# Mutating a minibinder against a Clan AA aspartic protease

A tyrosine on one strand of this Clan AA aspartic protease offered a binder both an aromatic face and a hydroxyl group. The same site included hydrophobic strand residues, several acidic side chains and a glycine-containing loop.

Target sequence: MAVRVKVRLKALKGKKETIEEIALLNTGYESKEPEIVIPKETAEKLGLWPHLPDGTEVGDYEVGGGGKVRVYYIENCLEIQVLTEDTVSNPILVSAVIMEGEKEVLLSDKSISALQIVLEDAGKGIWRFKKEEKLRKSYSL

Starting binder, 65 residues: MDELARRFRRAARRGDRREVQRVLNEMEAAGVYRVTAIRLWLAAQRGDYDTIEVILEKVIARARQ

Modelled complex:
Amino acid sequence: MAVRVKVRLKALKGKKETIEEIALLNTGYESKEPEIVIPKETAEKLGLWPHLPDGTEVGDYEVGGGGKVRVYYIENCLEIQVLTEDTVSNPILVSAVIMEGEKEVLLSDKSISALQIVLEDAGKGIWRFKKEEKLRKSYSL
Amino acid sequence: MDELARRFRRAARRGDRREVQRVLNEMEAAGVYRVTAIRLWLAAQRGDYDTIEVILEKVIARARQ
């Protein structure tokens, strides 16, 4: 079972919309600074797509088997907070990767750490905030 | 994974885009997450060697677990 949390995303560029989404905590997504993957649909709701902010990097990444994935990278374009039944985390600044075919918001390991999330038992969907003993379950619809 | 990282560094510094792509496909086949590979690819295109080293160190450390 994967760990999912509800998040608030606030765009700092473009039309600067604020939305809520479900994010997947993806251990193994390595980055230098906090960043997240967002679907094109999410980027559109945020006002970051299709009118990309200045400085957005664009390219086609080749995958095995000869296919390509269109990728957009927008530095420091969002604030993200975790929303729970009883608290809202402090916002952190993240960069966004928009990649073709992605369906979920994915958090990098640096984002998970910056949000102070501890994965207690990812197989059972159990997590907590670093400074708390309260165990929380993966978000379910 | 140490050898793939050495090949990546060499290819990125030489501007060898075809070899960069080959190594990244091999890294994915070895279990590196696709978005991590994409970030290395973007860093290579920018000549952002600090980002390359930070990510490669994490990839190597994860492979040793």

The binder's helix 2 lay against target Tyr61, helix 3 crossed the strands, and helix 4 followed the target loop from Gly28 to Lys32. Each candidate was compared with the parent sequence, meaning the best design up to that point. All structures and binding effects described here were computed, not measured.

## L24K

L24K sharply decreased predicted affinity. In helix 2, lysine still rested on target Tyr61, as leucine had, and added a hydrogen bond to the target's Glu62 backbone. Binder Gln21 lost its own bond to that backbone, however, and helix 3 lost contacts with target Tyr73. The new bond apparently displaced an existing one.

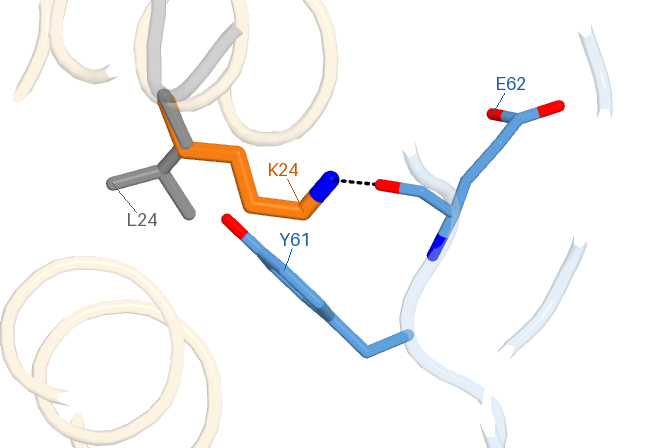
L24K beside target Tyr61 and Glu62, with the old side chain gray, the new one orange and target residues blue. These views use one predicted model apiece and draw its polar contacts as dashes; some don't hold up in repeat predictions, and the text doesn't count them.

## E28R + V54A

Predicted affinity was much lower with E28R + V54A. Binder Glu28, in helix 2, had packed against target Tyr61 and hydrogen-bonded to it, whereas arginine found no stable partner. Alanine in helix 4 still touched target Lys32, making position 28 the likelier cause.

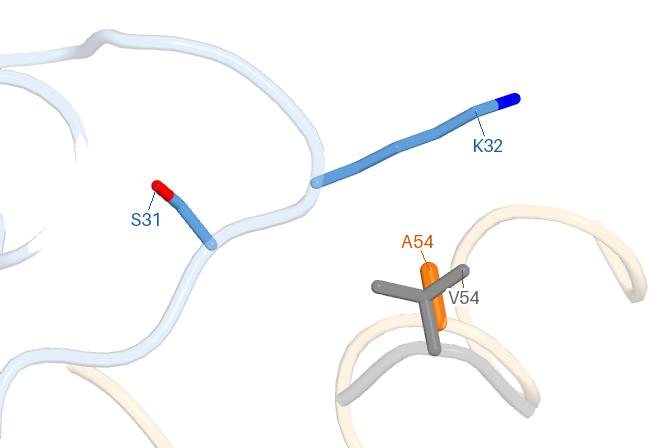
V54A near target Ser31 and Lys32.

## E28R + R34L

E28R + R34L lowered predicted affinity. Arginine at position 28 only grazed target Tyr61. In helix 3, leucine kept Arg34's contact with target Met99 but exchanged Val63 for Tyr61. This hydrophobic packing did not appear to compensate for the missing glutamate.

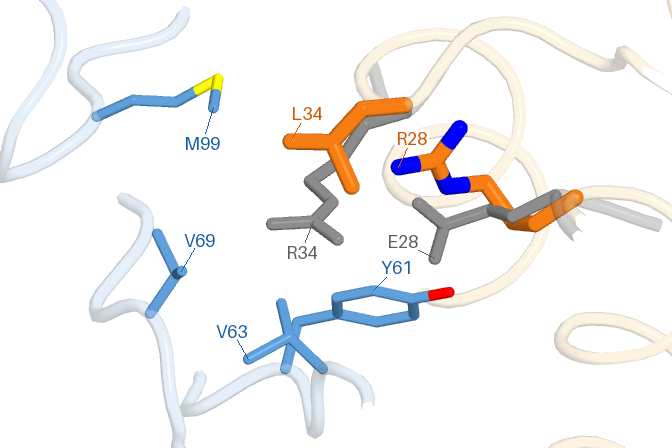
R34L and E28R with target Tyr61, Val63, Val69 and Met99.

## R62Q

With R62Q, predicted affinity fell steeply. Binder Arg62, in helix 4, had lain against target Gly28 and formed salt bridges with Glu30 and Asp109. Neutral glutamine managed only a hydrogen bond to target Glu30, suggesting that this acidic patch needed a long, positive side chain.

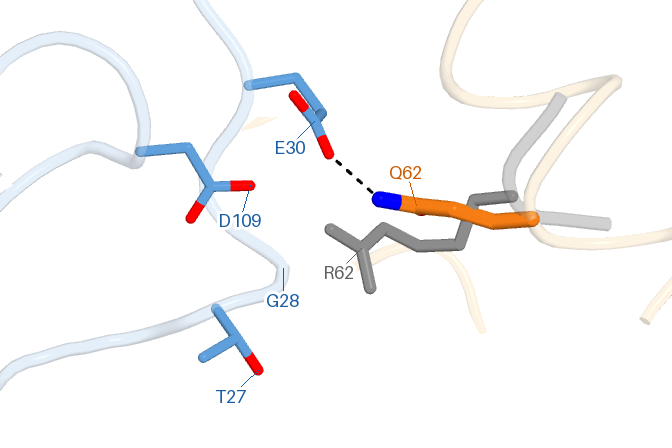
R62Q with target Thr27, Gly28, Glu30 and Asp109.

## E28I

E28I alone produced a large decrease in predicted affinity. Isoleucine could not accept a hydrogen bond from target Tyr61 and scarcely reached it, while binder Leu24 also lost contact with the ring. The glutamate may therefore have helped hold the tyrosine against helix 2.

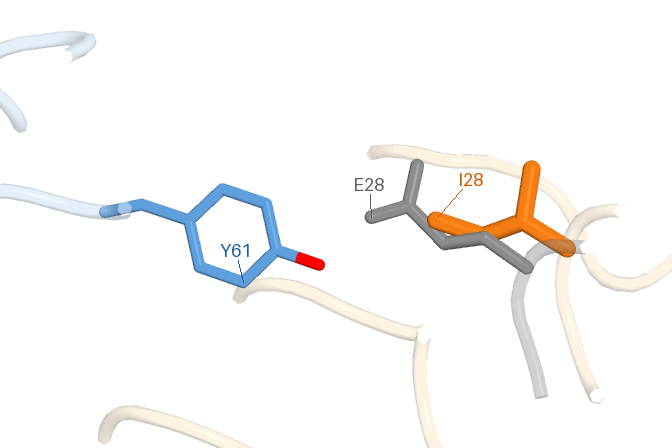
E28I beside target Tyr61.

## Y33N + R46K

Predicted affinity increased with Y33N + R46K, and this candidate became the parent sequence. In the binder's loop before helix 3, asparagine kept the tyrosine's hydrogen bond to target Asn26 and its packing against Gly28 and Tyr29. In helix 3, lysine retained the salt bridge to target Glu57 but not to Glu75. The contacts did not explain the gain, and neither mutation could be credited separately.

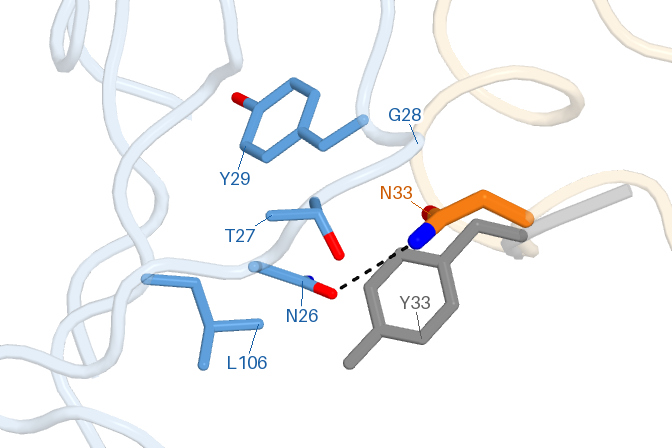
Y33N among target Asn26, Thr27, Gly28, Tyr29 and Leu106.

## K46S

K46S raised predicted affinity and was carried forward into the parent sequence. Serine gave up the salt bridge to target Glu57, but binder Trp41 and Gln45 gained hydrogen bonds to the target backbone at Asp60 and Val58, respectively. The smaller side chain perhaps let helix 3 settle against the strand.

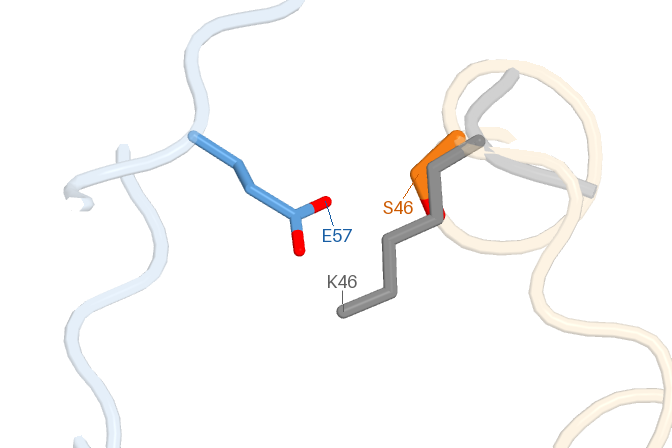
K46S beside target Glu57.

## E28G + V54T

The E28G + V54T candidate had lower predicted affinity. Glycine removed the side chain that engaged target Tyr61, and binder Gln21 and Leu24 lost the ring too. Threonine preserved valine's contact with target Lys32, so suspicion again fell on position 28.

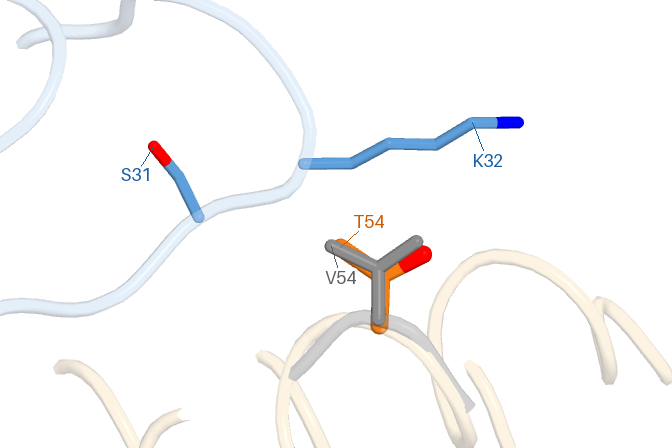
V54T near target Ser31 and Lys32.

## R62I

R62I decreased predicted affinity. Short and nonpolar, isoleucine hardly met target Glu30 and replaced none of the arginine's salt bridges. As with glutamine, the loss of charge and reach was the probable cost.

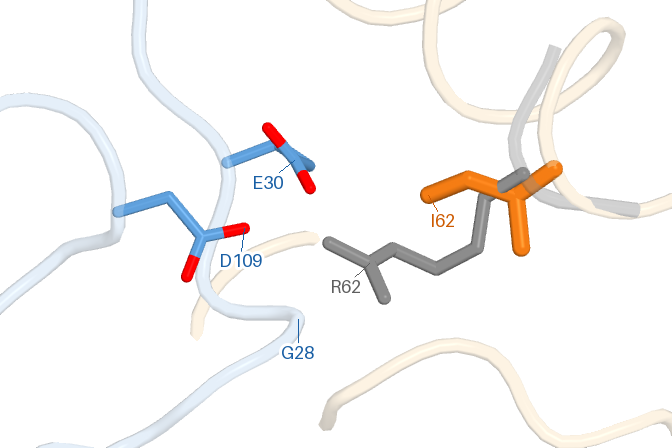
R62I with target Gly28, Glu30 and Asp109.

## R34Y + I38P

Predicted affinity dropped with R34Y + I38P, both in helix 3. Tyrosine traded contact with target Val63 for packing on Met99 and a hydrogen bond to Glu102. Binder Ile38 had nestled among target Tyr61, Val71 and Met99, but proline reached only Tyr61. Proline also lacks the amide hydrogen that a helix uses, so it may have disturbed the backbone as well.

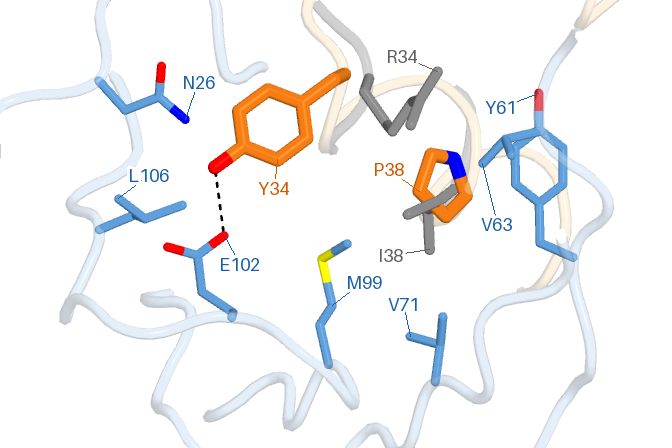
I38P and R34Y with target Asn26, Tyr61, Val63, Val71, Met99, Glu102 and Leu106.

## N25K + I55H

N25K + I55H gave lower predicted affinity. In helix 2, lysine replaced a marginally engaged asparagine and formed a salt bridge with target Glu62. In helix 4, histidine left target Glu30 and hydrogen-bonded to the Lys32 backbone. Binder Gln21 and Leu24 meanwhile lost their packing on target Tyr61, which may have outweighed these additions.

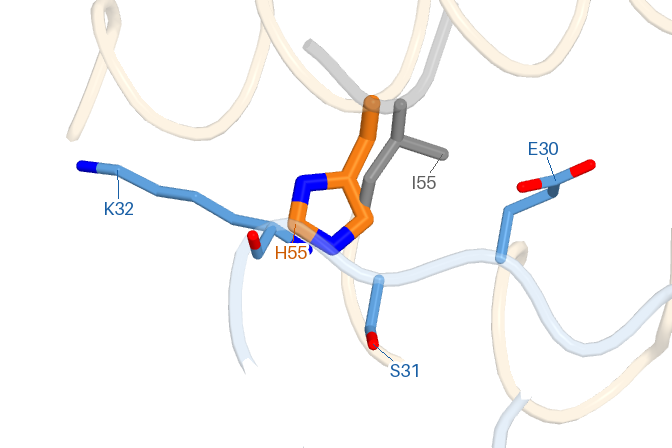
I55H beside target Glu30, Ser31 and Lys32.

## E57Q

E57Q left predicted affinity essentially unchanged, and the parent sequence was retained. Neither glutamate nor glutamine at this position in the binder's helix 4 made lasting contact with the target.

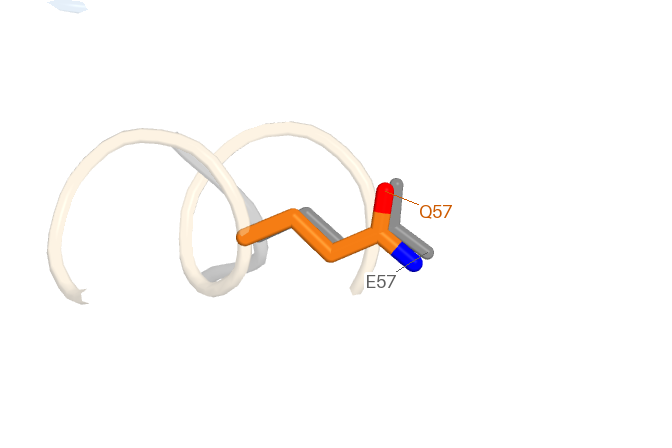
E57Q, with no target residue close enough to be drawn.

## N33D + S46R

A large fall in predicted affinity followed N33D + S46R. Aspartate lost the asparagine's hold on target Asn26, Gly28 and Tyr29, while arginine restored a salt bridge to target Glu57. The binder shifted, and its Thr36 lost a hydrogen bond to the target's Gly28 backbone. A negative charge may have suited this loop poorly, although the pairing left that uncertain.

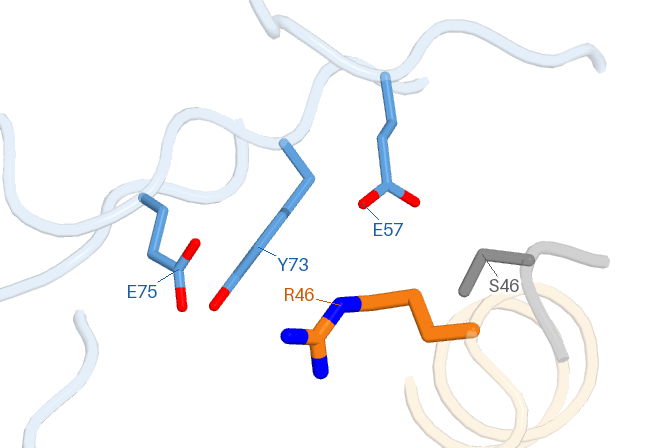
S46R with target Glu57, Tyr73 and Glu75.

## L24Y

Predicted affinity was far lower for L24Y. Like lysine, tyrosine stayed on target Tyr61 and bonded to the Glu62 backbone, while binder Gln21 lost that backbone bond. Binder Gln21 and Glu28 also stopped packing against the ring. Compact, nonpolar leucine seemed to accommodate its neighbors better than either replacement.

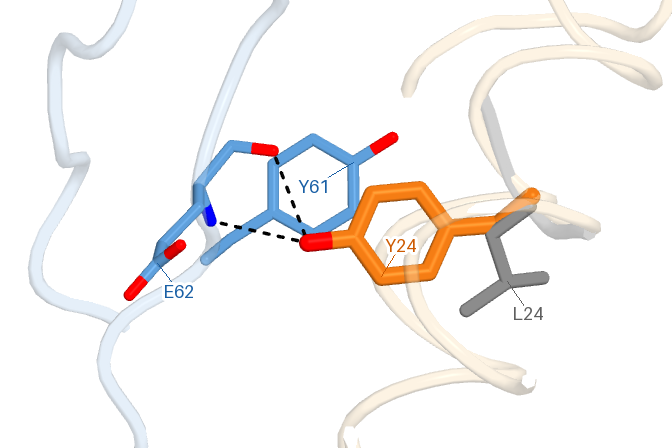
L24Y beside target Tyr61 and Glu62.

## S46N + R62H

S46N + R62H reduced predicted affinity. Asparagine gained a hydrogen bond to target Glu57, which serine had only brushed. Histidine, shorter than arginine and mostly uncharged, lost touch with target Gly28, Glu30 and Asp109. The single mutations at position 62 suggested that this loss was responsible.

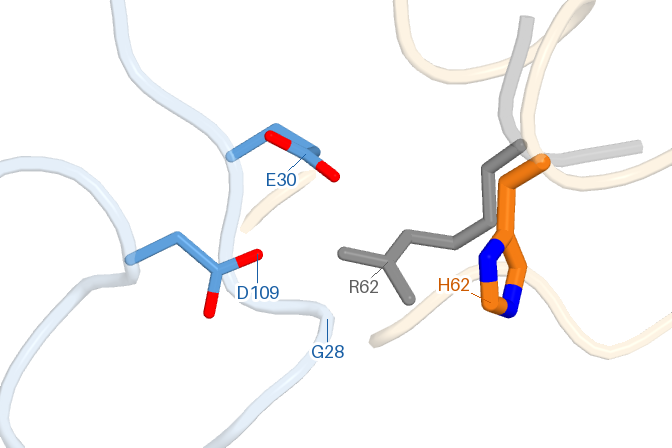
R62H with target Gly28, Glu30 and Asp109.

## E28D + L42R

With E28D + L42R, predicted affinity decreased greatly. Aspartate kept the charge but, being a methylene shorter, no longer held target Tyr61. In helix 3, arginine exchanged leucine's packing on target Val71 for a salt bridge to Glu57, and the backbone bonds made by binder Trp41 and Gln45 disappeared. Either mutation could have been costly.

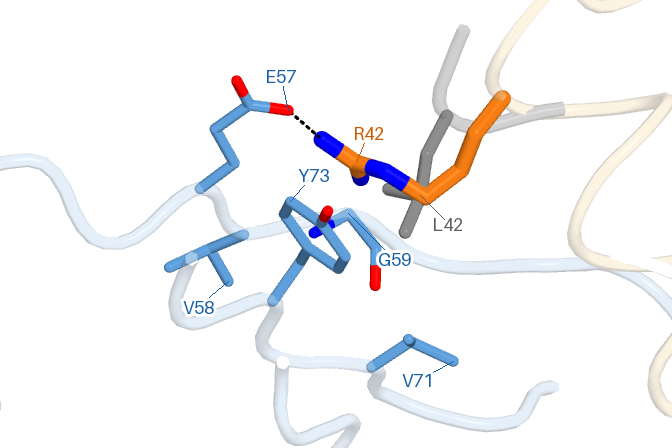
L42R with target Glu57, Val58, Gly59, Val71 and Tyr73.

## N33F + S46R

Predicted affinity declined for N33F + S46R. Phenylalanine covered the target loop from Asn26 to Tyr29 but could not hydrogen-bond to Asn26. Arginine formed salt bridges with target Glu57 and Glu75, yet binder Trp41 and Gln45 lost their backbone bonds, reversing the changes seen with K46S.

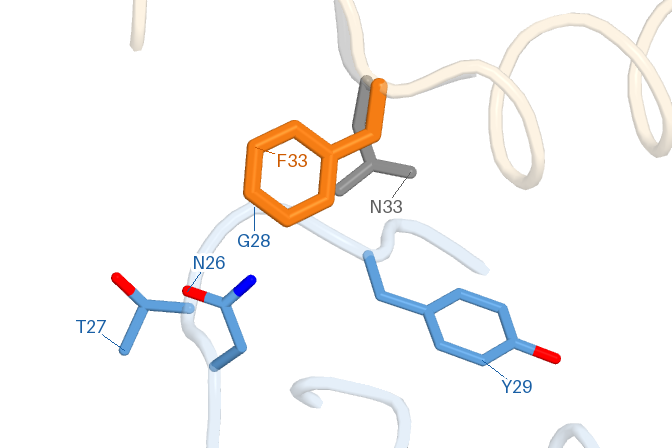
N33F against target Asn26, Thr27, Gly28 and Tyr29.

## N33E + I55T

N33E + I55T made predicted affinity much lower. Glutamate touched only target Gly28, giving up Tyr29 and the bond to Asn26. Threonine, smaller than isoleucine, kept target Glu30 but lost Ser31. Both mutations thinned contact with the same loop, and their effects could not be separated.

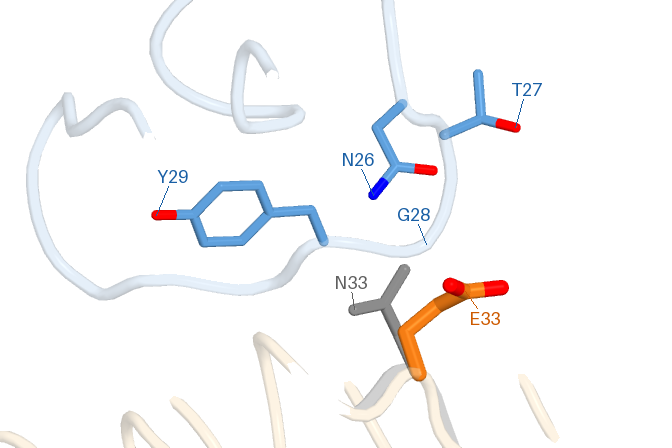
N33E near target Asn26, Thr27, Gly28 and Tyr29.

## N33G + Q45V

Predicted affinity decreased sharply with N33G + Q45V. Glycine had no side chain to engage the target loop, and valine could not reproduce the glutamine's hydrogen bond to the target's Val58 backbone. The binder thus lost polar attachments around both ends of helix 3, a plausible reason for the fall.

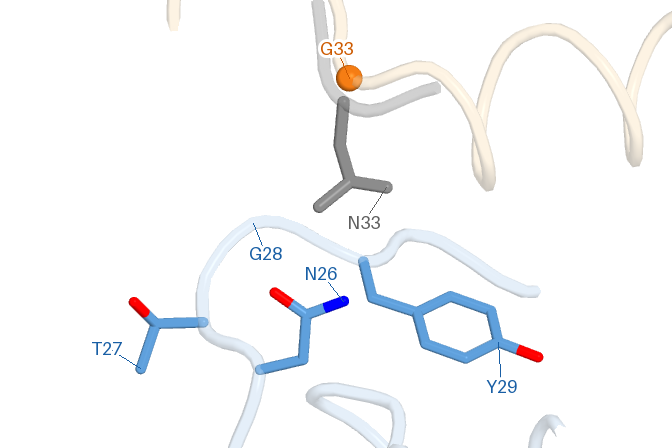
N33G near target Asn26, Thr27, Gly28 and Tyr29.

## The resulting design

The best design came from Y33N + R46K followed by K46S, a net change of Y33N + R46S. Its predicted affinity was much higher than that of the starting binder, and its interface was modelled with confidence.

Final sequence: MDELARRFRRAARRGDRREVQRVLNEMEAAGVNRVTAIRLWLAAQSGDYDTIEVILEKVIARARQ

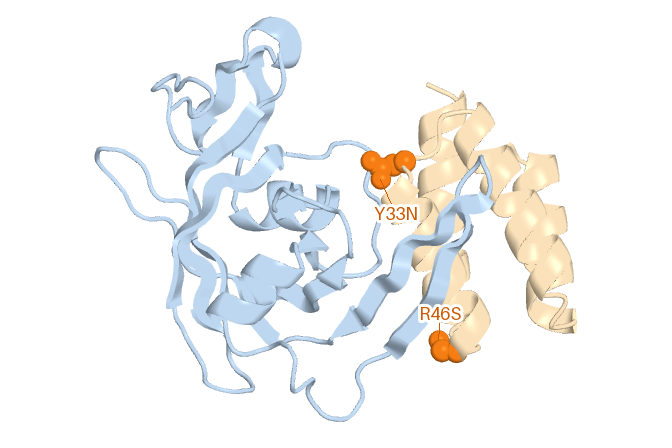
The final complex, with the target pale blue, the binder pale orange and side chains that differ from the start as orange spheres.

## What the target favored

The predictions favored surrounding target Tyr61 with a compact hydrophobic residue at binder position 24, a full-length glutamate at 28 and the glutamine at 21. They also favored arginine at binder position 62, where it bridged target Glu30 and Asp109.

Along helix 3, binder Ile38 and Leu42 supplied hydrophobic packing, while a small serine at 46 accompanied hydrogen bonds from Trp41 and Gln45 to the target backbone. At position 33, the preferred design carried a neutral side chain able to hydrogen-bond to target Asn26. The evidence for positions 33, 38, 42 and 45 came only from paired mutations and was less certain.

The changes to avoid, by these predictions, were long or bulky polar residues at binder position 24, replacements for Glu28 or Arg62, and probably proline within helix 3 or acidic residues at 33. New salt bridges did not improve the candidates in which they came at the expense of existing packing or backbone hydrogen bonds.